Student: The target is the ribonuclease VapC from Haemophilus influenzae: MLKYMLDTNIVIYVIKRRPLEILSRFNQNAGKMCVSSITVAELYYGAEKSEYPERNIAVIEDFLSRLTILDYQPKHAAHFGNIKAELSKQGKLIGENDIHIAAHARSEGLILVSNNLREFERVIALRTENWV

The starting nanobody, numbered sequentially along its chain, is: QVQLVESGGGLVQPGGSLRLSCAASRSLSDHTVMGWYRQAPGKERESVASHLDDGSTKYADSVKGRFTISRDNAKNTVYLQMNSLKPEDTAVYYCTTFDLVTLRSSWGQGTQVTVSS

This is the structural model for those sequences.
């Protein structure tokens, strides 16, 4: 049963730094973690713009093979519209893909894992944890 | 449409306590988040506490350890116990609901809390 959605930044951090404390959390939560297909898109963009696209794609695909990838669907898009409208009214918009990922996590009832919770502090009813 | 009625606000000395109540006009779904926001004069409205649909709670850093949110589903009521009150807690406090399925929000009219010596 899924419990956690990892945001893009925490995934990049784990791939690059291989921090022992976060890897321990991964082992404890095997089978409970996912990423949004929006995060997957961001990871591929990062690899394609890098000096070594093929190498970096291989690293990303190996990492993702251990996680569930959740497709982004109309029910998640409804949450996106709600979140973006609310943040826009406050003049506190965050990055577009961060809104999609927050929407995906909230609509699925998942805890969003991020190393920068300030991005998400104004999103109503979003559960968050920082594993760093 | 859910109507929310707050009560329990008032004037209190620093270090004092108040208990806010918010009654909903009808039963709320299992997907409903209830919470409290506050707005001080000249300040932005801020989240104070939330009681999420899974029973977990969330608090602003400024109130952790002093405020406690609780929910009585049989009475369709959410409570905010406010202890160790400080002058900076002076604000209008609003009860809110947010339904995670319909994406509709409801807001109460607000109740004034004033903490002054």
């Amino acid at each position: 049963m899924l419990k956690y959605m990892l945001d893009t930044n925490i995934v990049i951090y784990v791939i690059k730094r291989r921090p022992l404390e976060i890897l321990s959390r991964f082992n404890q939560n095997a089978g409970k973690m996912c990423v949004s297909s929006i995060t997957v898109a961001e990871l591929y963009y990062g690899a394609e713009k890098s000096e070594y696209p093929e190498r970096n794609i291989a690293v990303i695909e190996d990492f993702l093979s251990r996680l569930t990838i959740l497709d982004y669907q109309p029910k998640h898009a409804a949450h996106f519209g709600n979140i973006k409208a609310e943040l826009s009214k406050q003049g506190k918009l965050i990055g577009e893909n961060d809104i999609h990922i927050a929407a995906h996590a909230r609509s699925e009832g998942l805890i969003l894992v991020s190393n920068n919770l300030r991005e998400f502090e104004r999103v109503i009813a979003l559960r968050t944890e920082n594993w760093v | 449409q859910v109507q929310l009625v707050e009560s329990g606000g008032g004037l209190v000395q620093p270090g004092g306590s108040l208990r806010l109540s918010c009654a909903a006009s009808r039963s709320l779904s299992d997907h409903t988040v209830m919470g409290w926001y506050r707005q001080a004069p000249g300040k932005e409205r801020e989240s104070v506490a939330s009681h999420l649909d899974d029973g977990s709670t969330k608090y602003a850093d400024s109130v952790k350890g002093r405020f406690t949110i609780s929910r009585d589903n049989a009475k369709n009521t959410v409570y905010l116990q406010m202890n160790s009150l400080k002058p900076e807690d002076t604000a209008v406090y609003y009860c809110t609901t947010f339904d995670l399925v319909t994406l509709r929000s409801s807001w109460g009219q607000g109740t004034q809390v004033t903490v002054s010596s």

Tutor: Every structure and outcome here is a computed prediction, with no binding measurements behind it.

Student: What happens with L52->G/F98->N, in the binder's CDR2 and CDR3?

Tutor: Predicted affinity falls, so the starting design remains the incumbent. L52 lies against the target's A125 and R127, and F98 against its N82, R106 and I124. Glycine keeps no steady contact, and asparagine only grazes I124. The binder shifts, gaining a hydrogen bond from its Y37 to the target's E86 but losing salt bridges to K92 and R127. Removing so much nonpolar surface probably unseats it.

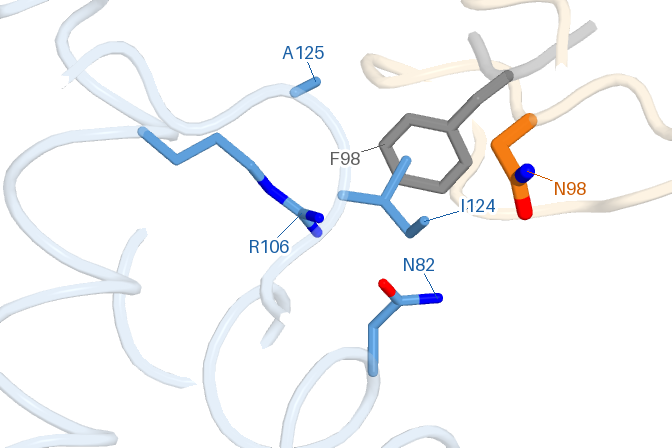
F98->N beside the target's N82, R106, I124 and A125, with the old side chain gray, the new one orange and target residues blue. In every panel, a dashed line is a polar contact in that particular model; the text counts only contacts that most of the models share.

Student: How about D54->L/S56->N, both in CDR2?

Tutor: This mutant is a poorer predicted binder. D54 forms a salt bridge with the target's R127, which an uncharged leucine cannot replace. Position 56 only brushes R127 as either residue. The binder's framework E44 also loses its salt bridge to the target's K92, so lost charge pairing is a plausible cause.

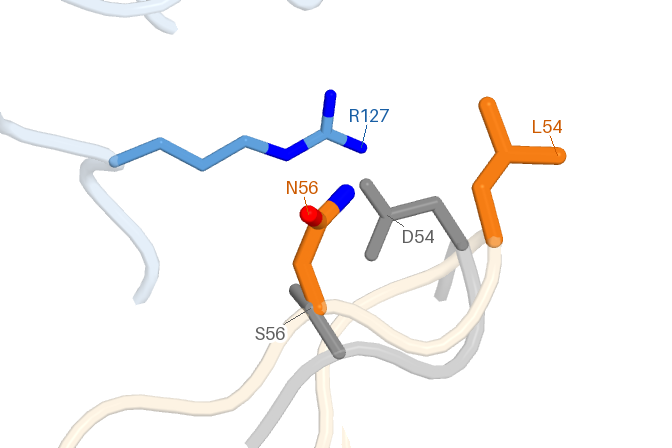
D54->L/S56->N with the target's R127.

Student: And larger aromatic side chains, L52->Y/F98->W?

Tutor: Predicted binding is far weaker. The model cannot place this mutant reliably, so there are no new contacts to read. Both original residues sit directly against the target, making crowding possible, but the two swaps cannot be judged separately here.

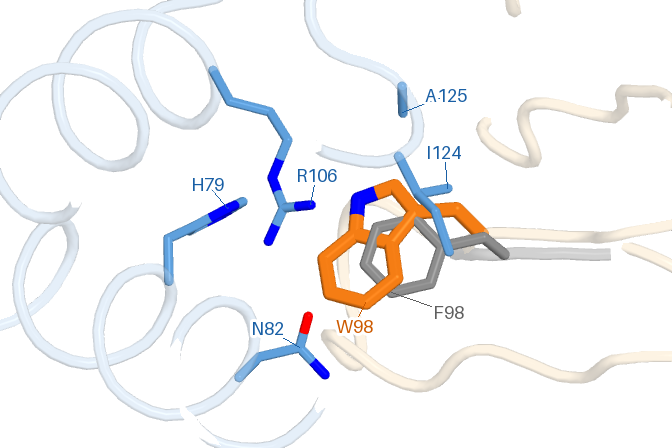
F98->W with the target's H79, N82, R106, I124 and A125.

Student: What does V33->Q/D54->G do, bringing in CDR1?

Tutor: It comes out far behind in the prediction. Glutamine still touches the target's A125, as valine does, while glycine gives up the salt bridge to R127. A long polar side chain may suit alanine's methyl group poorly, and glycine may loosen CDR2, though the contacts alone don't explain so large a drop.

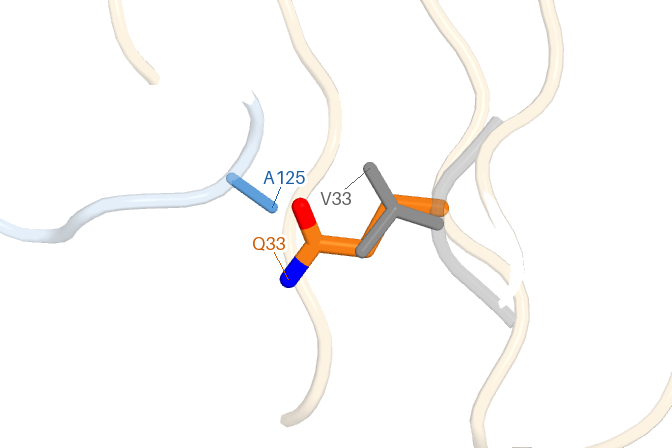
V33->Q beside the target's A125.

Student: What about V33->M/D54->Q/K58->V, across CDR1 and CDR2?

Tutor: Predicted affinity falls. Methionine reaches the target's I124 as well as A125, but Q54 loses hold of R127, and the binder's D53 loses its salt bridge there too. Valine also cannot make K58's hydrogen bond to the backbone of the target's L126. These polar losses seem to outweigh the extra nonpolar contact.

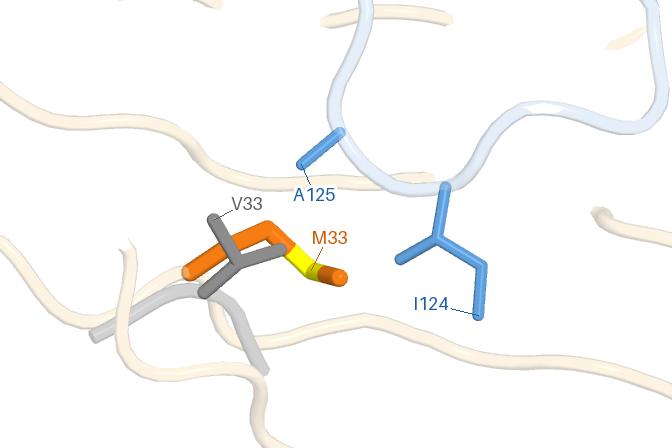
V33->M with the target's I124 and A125.

Student: Suppose CDR2 takes two charges, L52->E/S56->R?

Tutor: That is a much poorer predicted binder. E52 makes a salt bridge with the target's R127, but gives up leucine's contact with A125. Meanwhile R56 presses against R127, where serine hardly reaches, bringing positive charges together. Repulsion and lost nonpolar contact could each cancel the benefit of the new bridge.

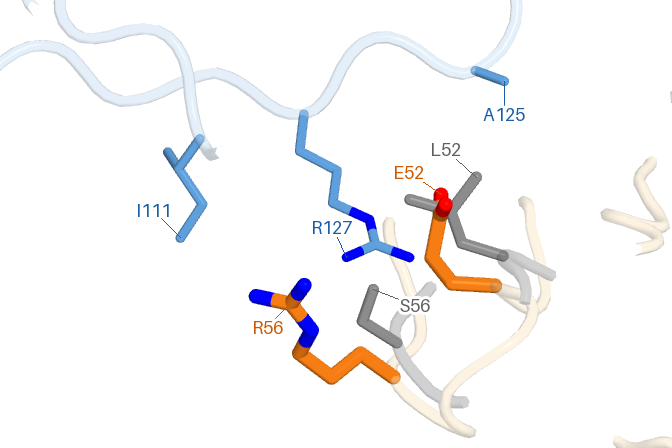
L52->E/S56->R with the target's I111, A125 and R127.

Student: How does L52->Y/D53->I fare?

Tutor: Predicted affinity is about level, and the incumbent stays. Tyrosine covers the target's A125 and R127 as leucine does, while isoleucine forfeits D53's salt bridge to R127. The binder's S56 gains a hydrogen bond to R127, and its K58 switches from the backbone of L126 to that of T128. Tyrosine can evidently fit, which casts suspicion on W98 in the earlier aromatic pair.

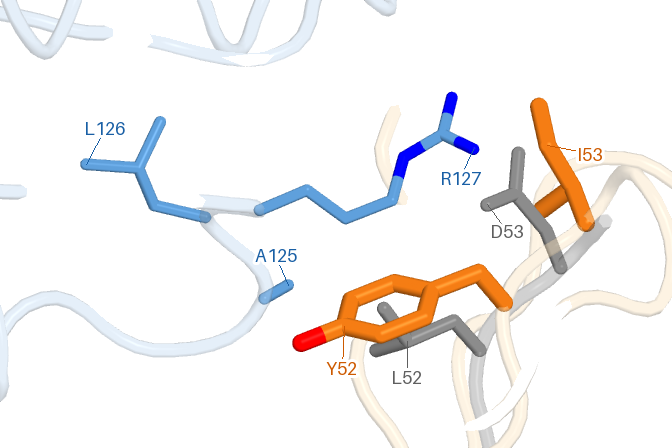
L52->Y/D53->I with the target's A125, L126 and R127.

Student: And L52->T/D53->Y at those same positions?

Tutor: Here predicted binding is weaker. The short threonine scarcely reaches the target's A125 and no longer covers R127, and Y53 finds no lasting partner in place of the salt bridge. Since the previous mutant also lacks that bridge and holds level, the smaller side chain at 52 is a reasonable suspect.

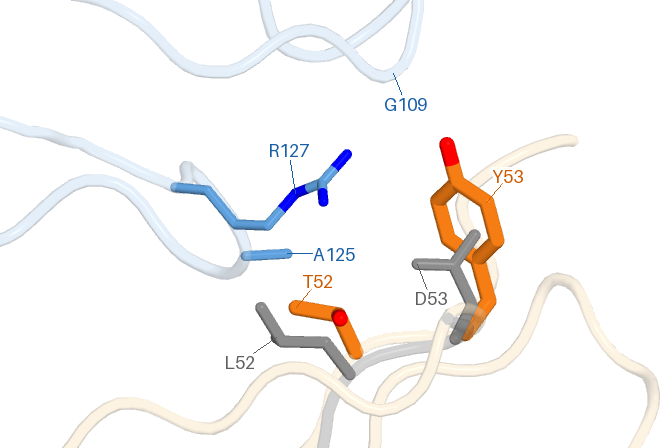
L52->T/D53->Y with the target's G109, A125 and R127.

Student: What comes of V33->L/S56->E?

Tutor: Predicted affinity falls steeply, and no dependable binding arrangement emerges. Leucine might be too long for valine's place against the target's A125. Glutamate near R127 sounds attractive, but it would join the already acidic D53 and D54 in the binder's loop. Neither explanation can be checked against contacts.

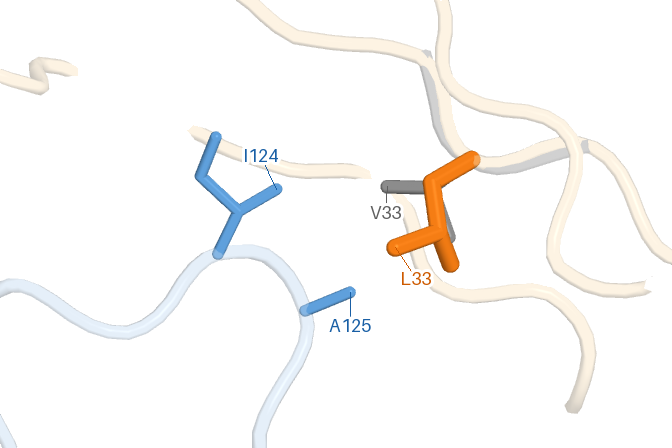
V33->L overlaid on the incumbent's pose, with the target's I124 and A125.

Student: What about K58->Q/L103->I, in CDR2 and CDR3?

Tutor: The prediction is essentially a tie, so neither swap is kept. Glutamine hydrogen-bonds to the target backbone at T128 as well as at lysine's partner, L126. Isoleucine keeps leucine's contacts with A78, H79 and N82, but the backbone hydrogen bond to N82 disappears, as does that from the binder's L100 to H79. Gains and losses appear to balance.

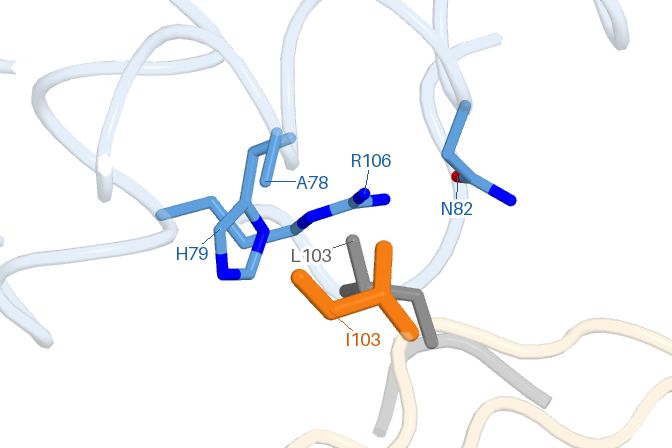
L103->I with the target's A78, H79, N82 and R106.

Student: And exchanging side chains with L52->F/F98->L?

Tutor: Predicted affinity rises, and this becomes the incumbent. F52 adds the target's L126 to its contacts with A125 and R127. L98 lets go of N82 but keeps R106 and I124, while the binder's framework W107 now meets I124 and hydrogen-bonds to E86. A broad ring at 52 and a slimmer side chain at 98 may let the surfaces settle together, though the credit belongs to the pair.

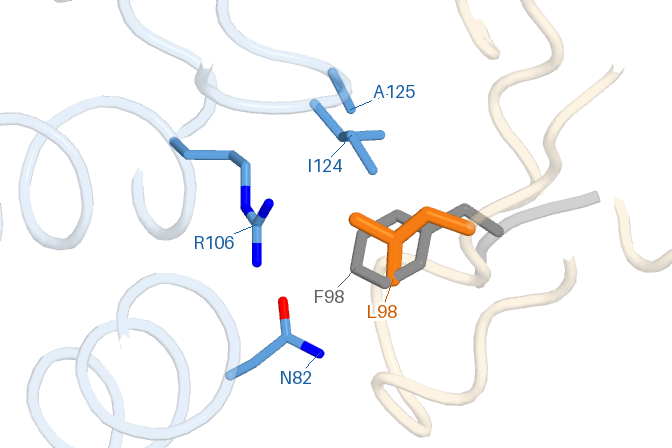
F98->L with the target's N82, R106, I124 and A125.

Student: From there, what does V33->T/K58->L/L103->Q do?

Tutor: It comes out ahead in the prediction, and all three swaps carry forward. Threonine, close to valine in shape, stays against the target's A125. Q103 retains A78, H79 and the backbone hydrogen bond to N82, while L58 loses lysine's bonds to L126 and T128. Elsewhere the binder's Y37 gains a hydrogen bond to the backbone of E121, and its S105 gains one to N82. Those may compensate, but no single swap can claim the gain.

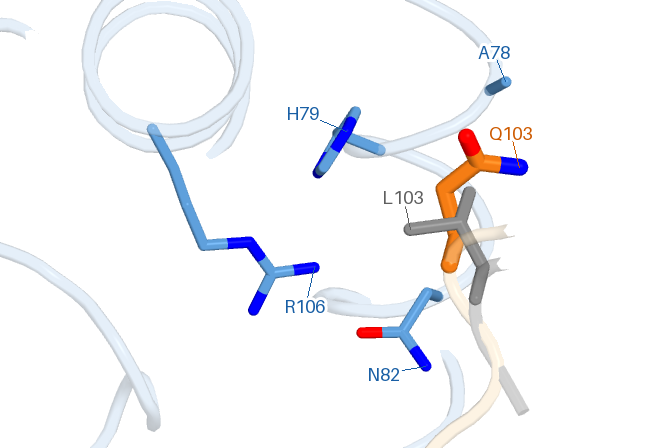
L103->Q with the target's A78, H79, N82 and R106.

Student: How about D53->E/T96->I, in CDR2 and CDR3?

Tutor: Predicted binding hardly changes, and the incumbent stands. Glutamate preserves aspartate's salt bridge with the target's R127, and position 96 only skims I124 with either side chain. The longer acid seems tolerated, and the more hydrophobic residue finds little to cover.

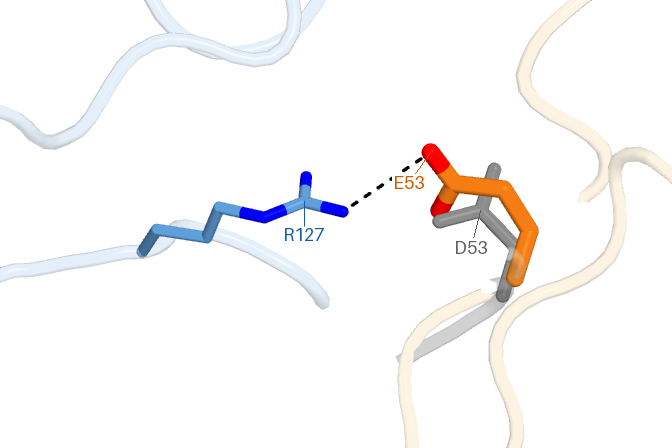
D53->E with the target's R127.

Student: What happens with F52->W/D54->Y/S105->F?

Tutor: This is a far poorer predicted binder, with no trustworthy placement on the target. The swaps enlarge the ring lying against the target's A125, L126 and R127, remove D54's charge, and take away the hydroxyl with which S105, in CDR3, bonds to N82 and E86. Added bulk and lost polar partners are both possible causes.

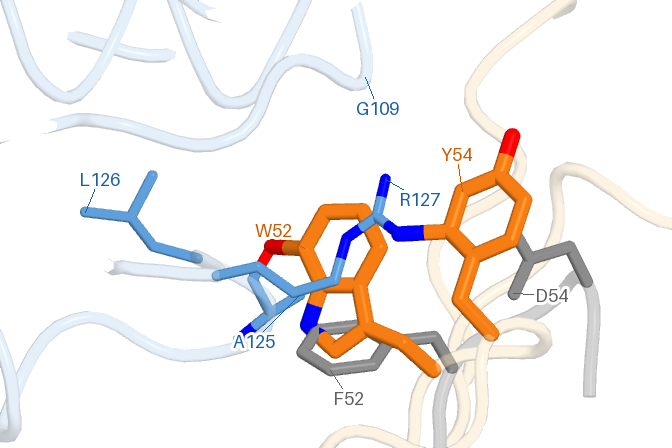
F52->W/D54->Y with the target's G109, A125, L126 and R127.

Student: And a more polar CDR3, with L98->H/L100->Q?

Tutor: It falls behind in the prediction. Histidine keeps leucine's contacts with the target's R106, I124 and A125 and adds a hydrogen bond to R106. Q100 bonds to that arginine's backbone, but loses L100's contact along it and the backbone bond to H79. The binder's S105 also loses its bond to E86. Burying polar groups means stripping away water, and the new bonds may not repay that cost.

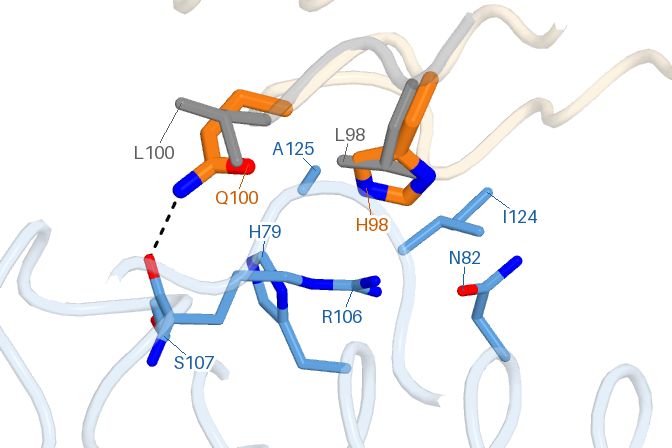
L98->H/L100->Q with the target's H79, N82, R106, I124 and A125.

Student: What about L98->F/L100->F/S105->R in that loop?

Tutor: Predicted binding is much weaker, and the model settles on no reliable pose. Phenylalanine fits at 98 in the starting design, but a second ring near the target's R106 may crowd it. Arginine is also far longer than the serine that bonds to N82 and E86. The cause remains uncertain.

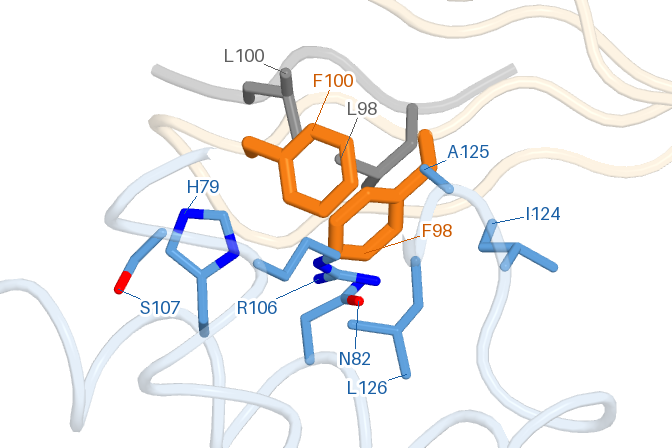
L98->F/L100->F overlaid on the incumbent's pose, with the target's H79, N82, R106, I124 and A125.

Student: How does D53->I/L98->I turn out?

Tutor: Predicted affinity drops sharply. I53 loses the salt bridge to the target's R127, and I98 only grazes R106, I124 and A125, where leucine sits snugly. The binder's Y37 loses its bond to E121 too. Because I53 appears in an earlier tie, isoleucine's branching close to the backbone at 98 may be the larger problem, although the surrounding sequence differs.

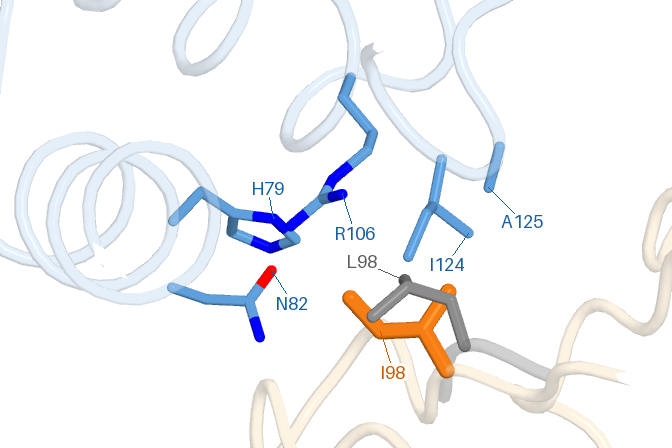
L98->I with the target's H79, N82, R106, I124 and A125.

Student: And S56->A/L58->Q in CDR2?

Tutor: Predicted binding is stronger, and the mutant takes over as incumbent. Alanine, like serine, only brushes the target's R127. Where L58 hardly reaches L126 and T128, glutamine hydrogen-bonds to the backbone of both. Its amide is the likelier source of the gain, though A56 comes with it, and Q58 paired with I103 earlier gives only a tie.

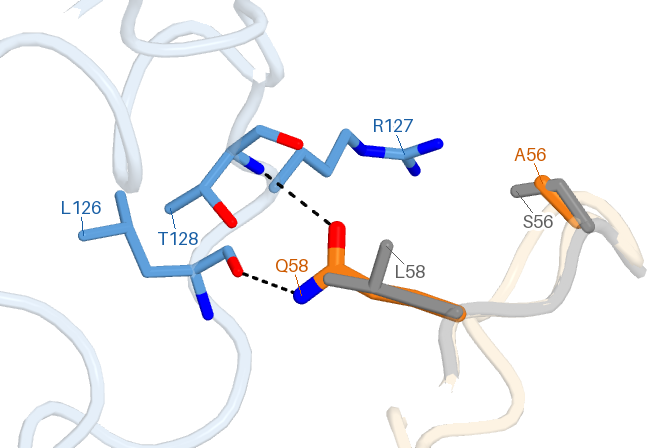
S56->A/L58->Q with the target's L126, R127 and T128.

Student: Which design is best overall?

Tutor: That last mutant, a far better predicted binder than the start, with a confidently modelled interface. It carries V33->T/L52->F/S56->A/K58->Q/F98->L/L103->Q, and its sequence is: QVQLVESGGGLVQPGGSLRLSCAASRSLSDHTTMGWYRQAPGKERESVASHFDDGATQYADSVKGRFTISRDNAKNTVYLQMNSLKPEDTAVYYCTTLDLVTQRSSWGQGTQVTVSS

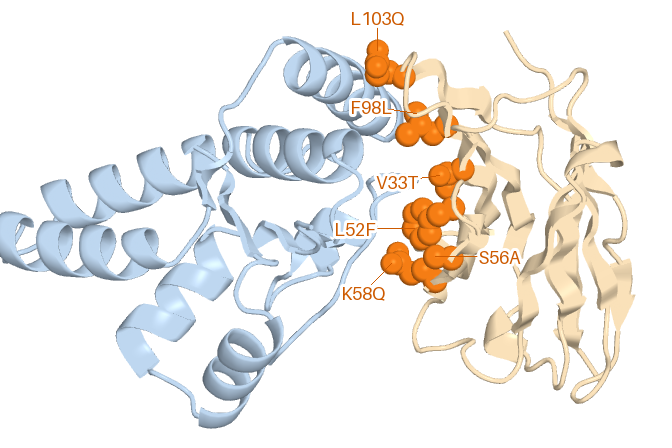
The whole final complex, with the target pale blue, the binder pale orange and the side chains that differ from the start as orange spheres.

Student: So what does this target want from a binder?

Tutor: Along the target's loop from I124 to T128, the predictions favor close nonpolar contact bordered by polar partners. That means a compact valine or threonine at binder position 33 against A125, phenylalanine at 52 across A125, L126 and R127, and glutamine at 58 for the exposed backbone. They favor acids at 53 and 54 facing R127, with a small residue at 56. Every mutant lacking D54 falls behind, while 53 is sometimes more forgiving.

On the target's helices, they favor leucines at binder positions 98 and 100 against R106, glutamine at 103 over A78, H79 and N82, and serine at 105 bonding to N82 and E86. The framework contributes too, with Y37 and W107 against the target's I124, and E44 paired with its K92 and R122.

The predictions discourage shrinking 52, lengthening 33, putting a charge at 56, making 98 and 100 polar, using isoleucine at 98, and adding several bulky side chains at once. Since every mutant combines swaps, these preferences are inferences from combinations and may shift with the neighboring residues.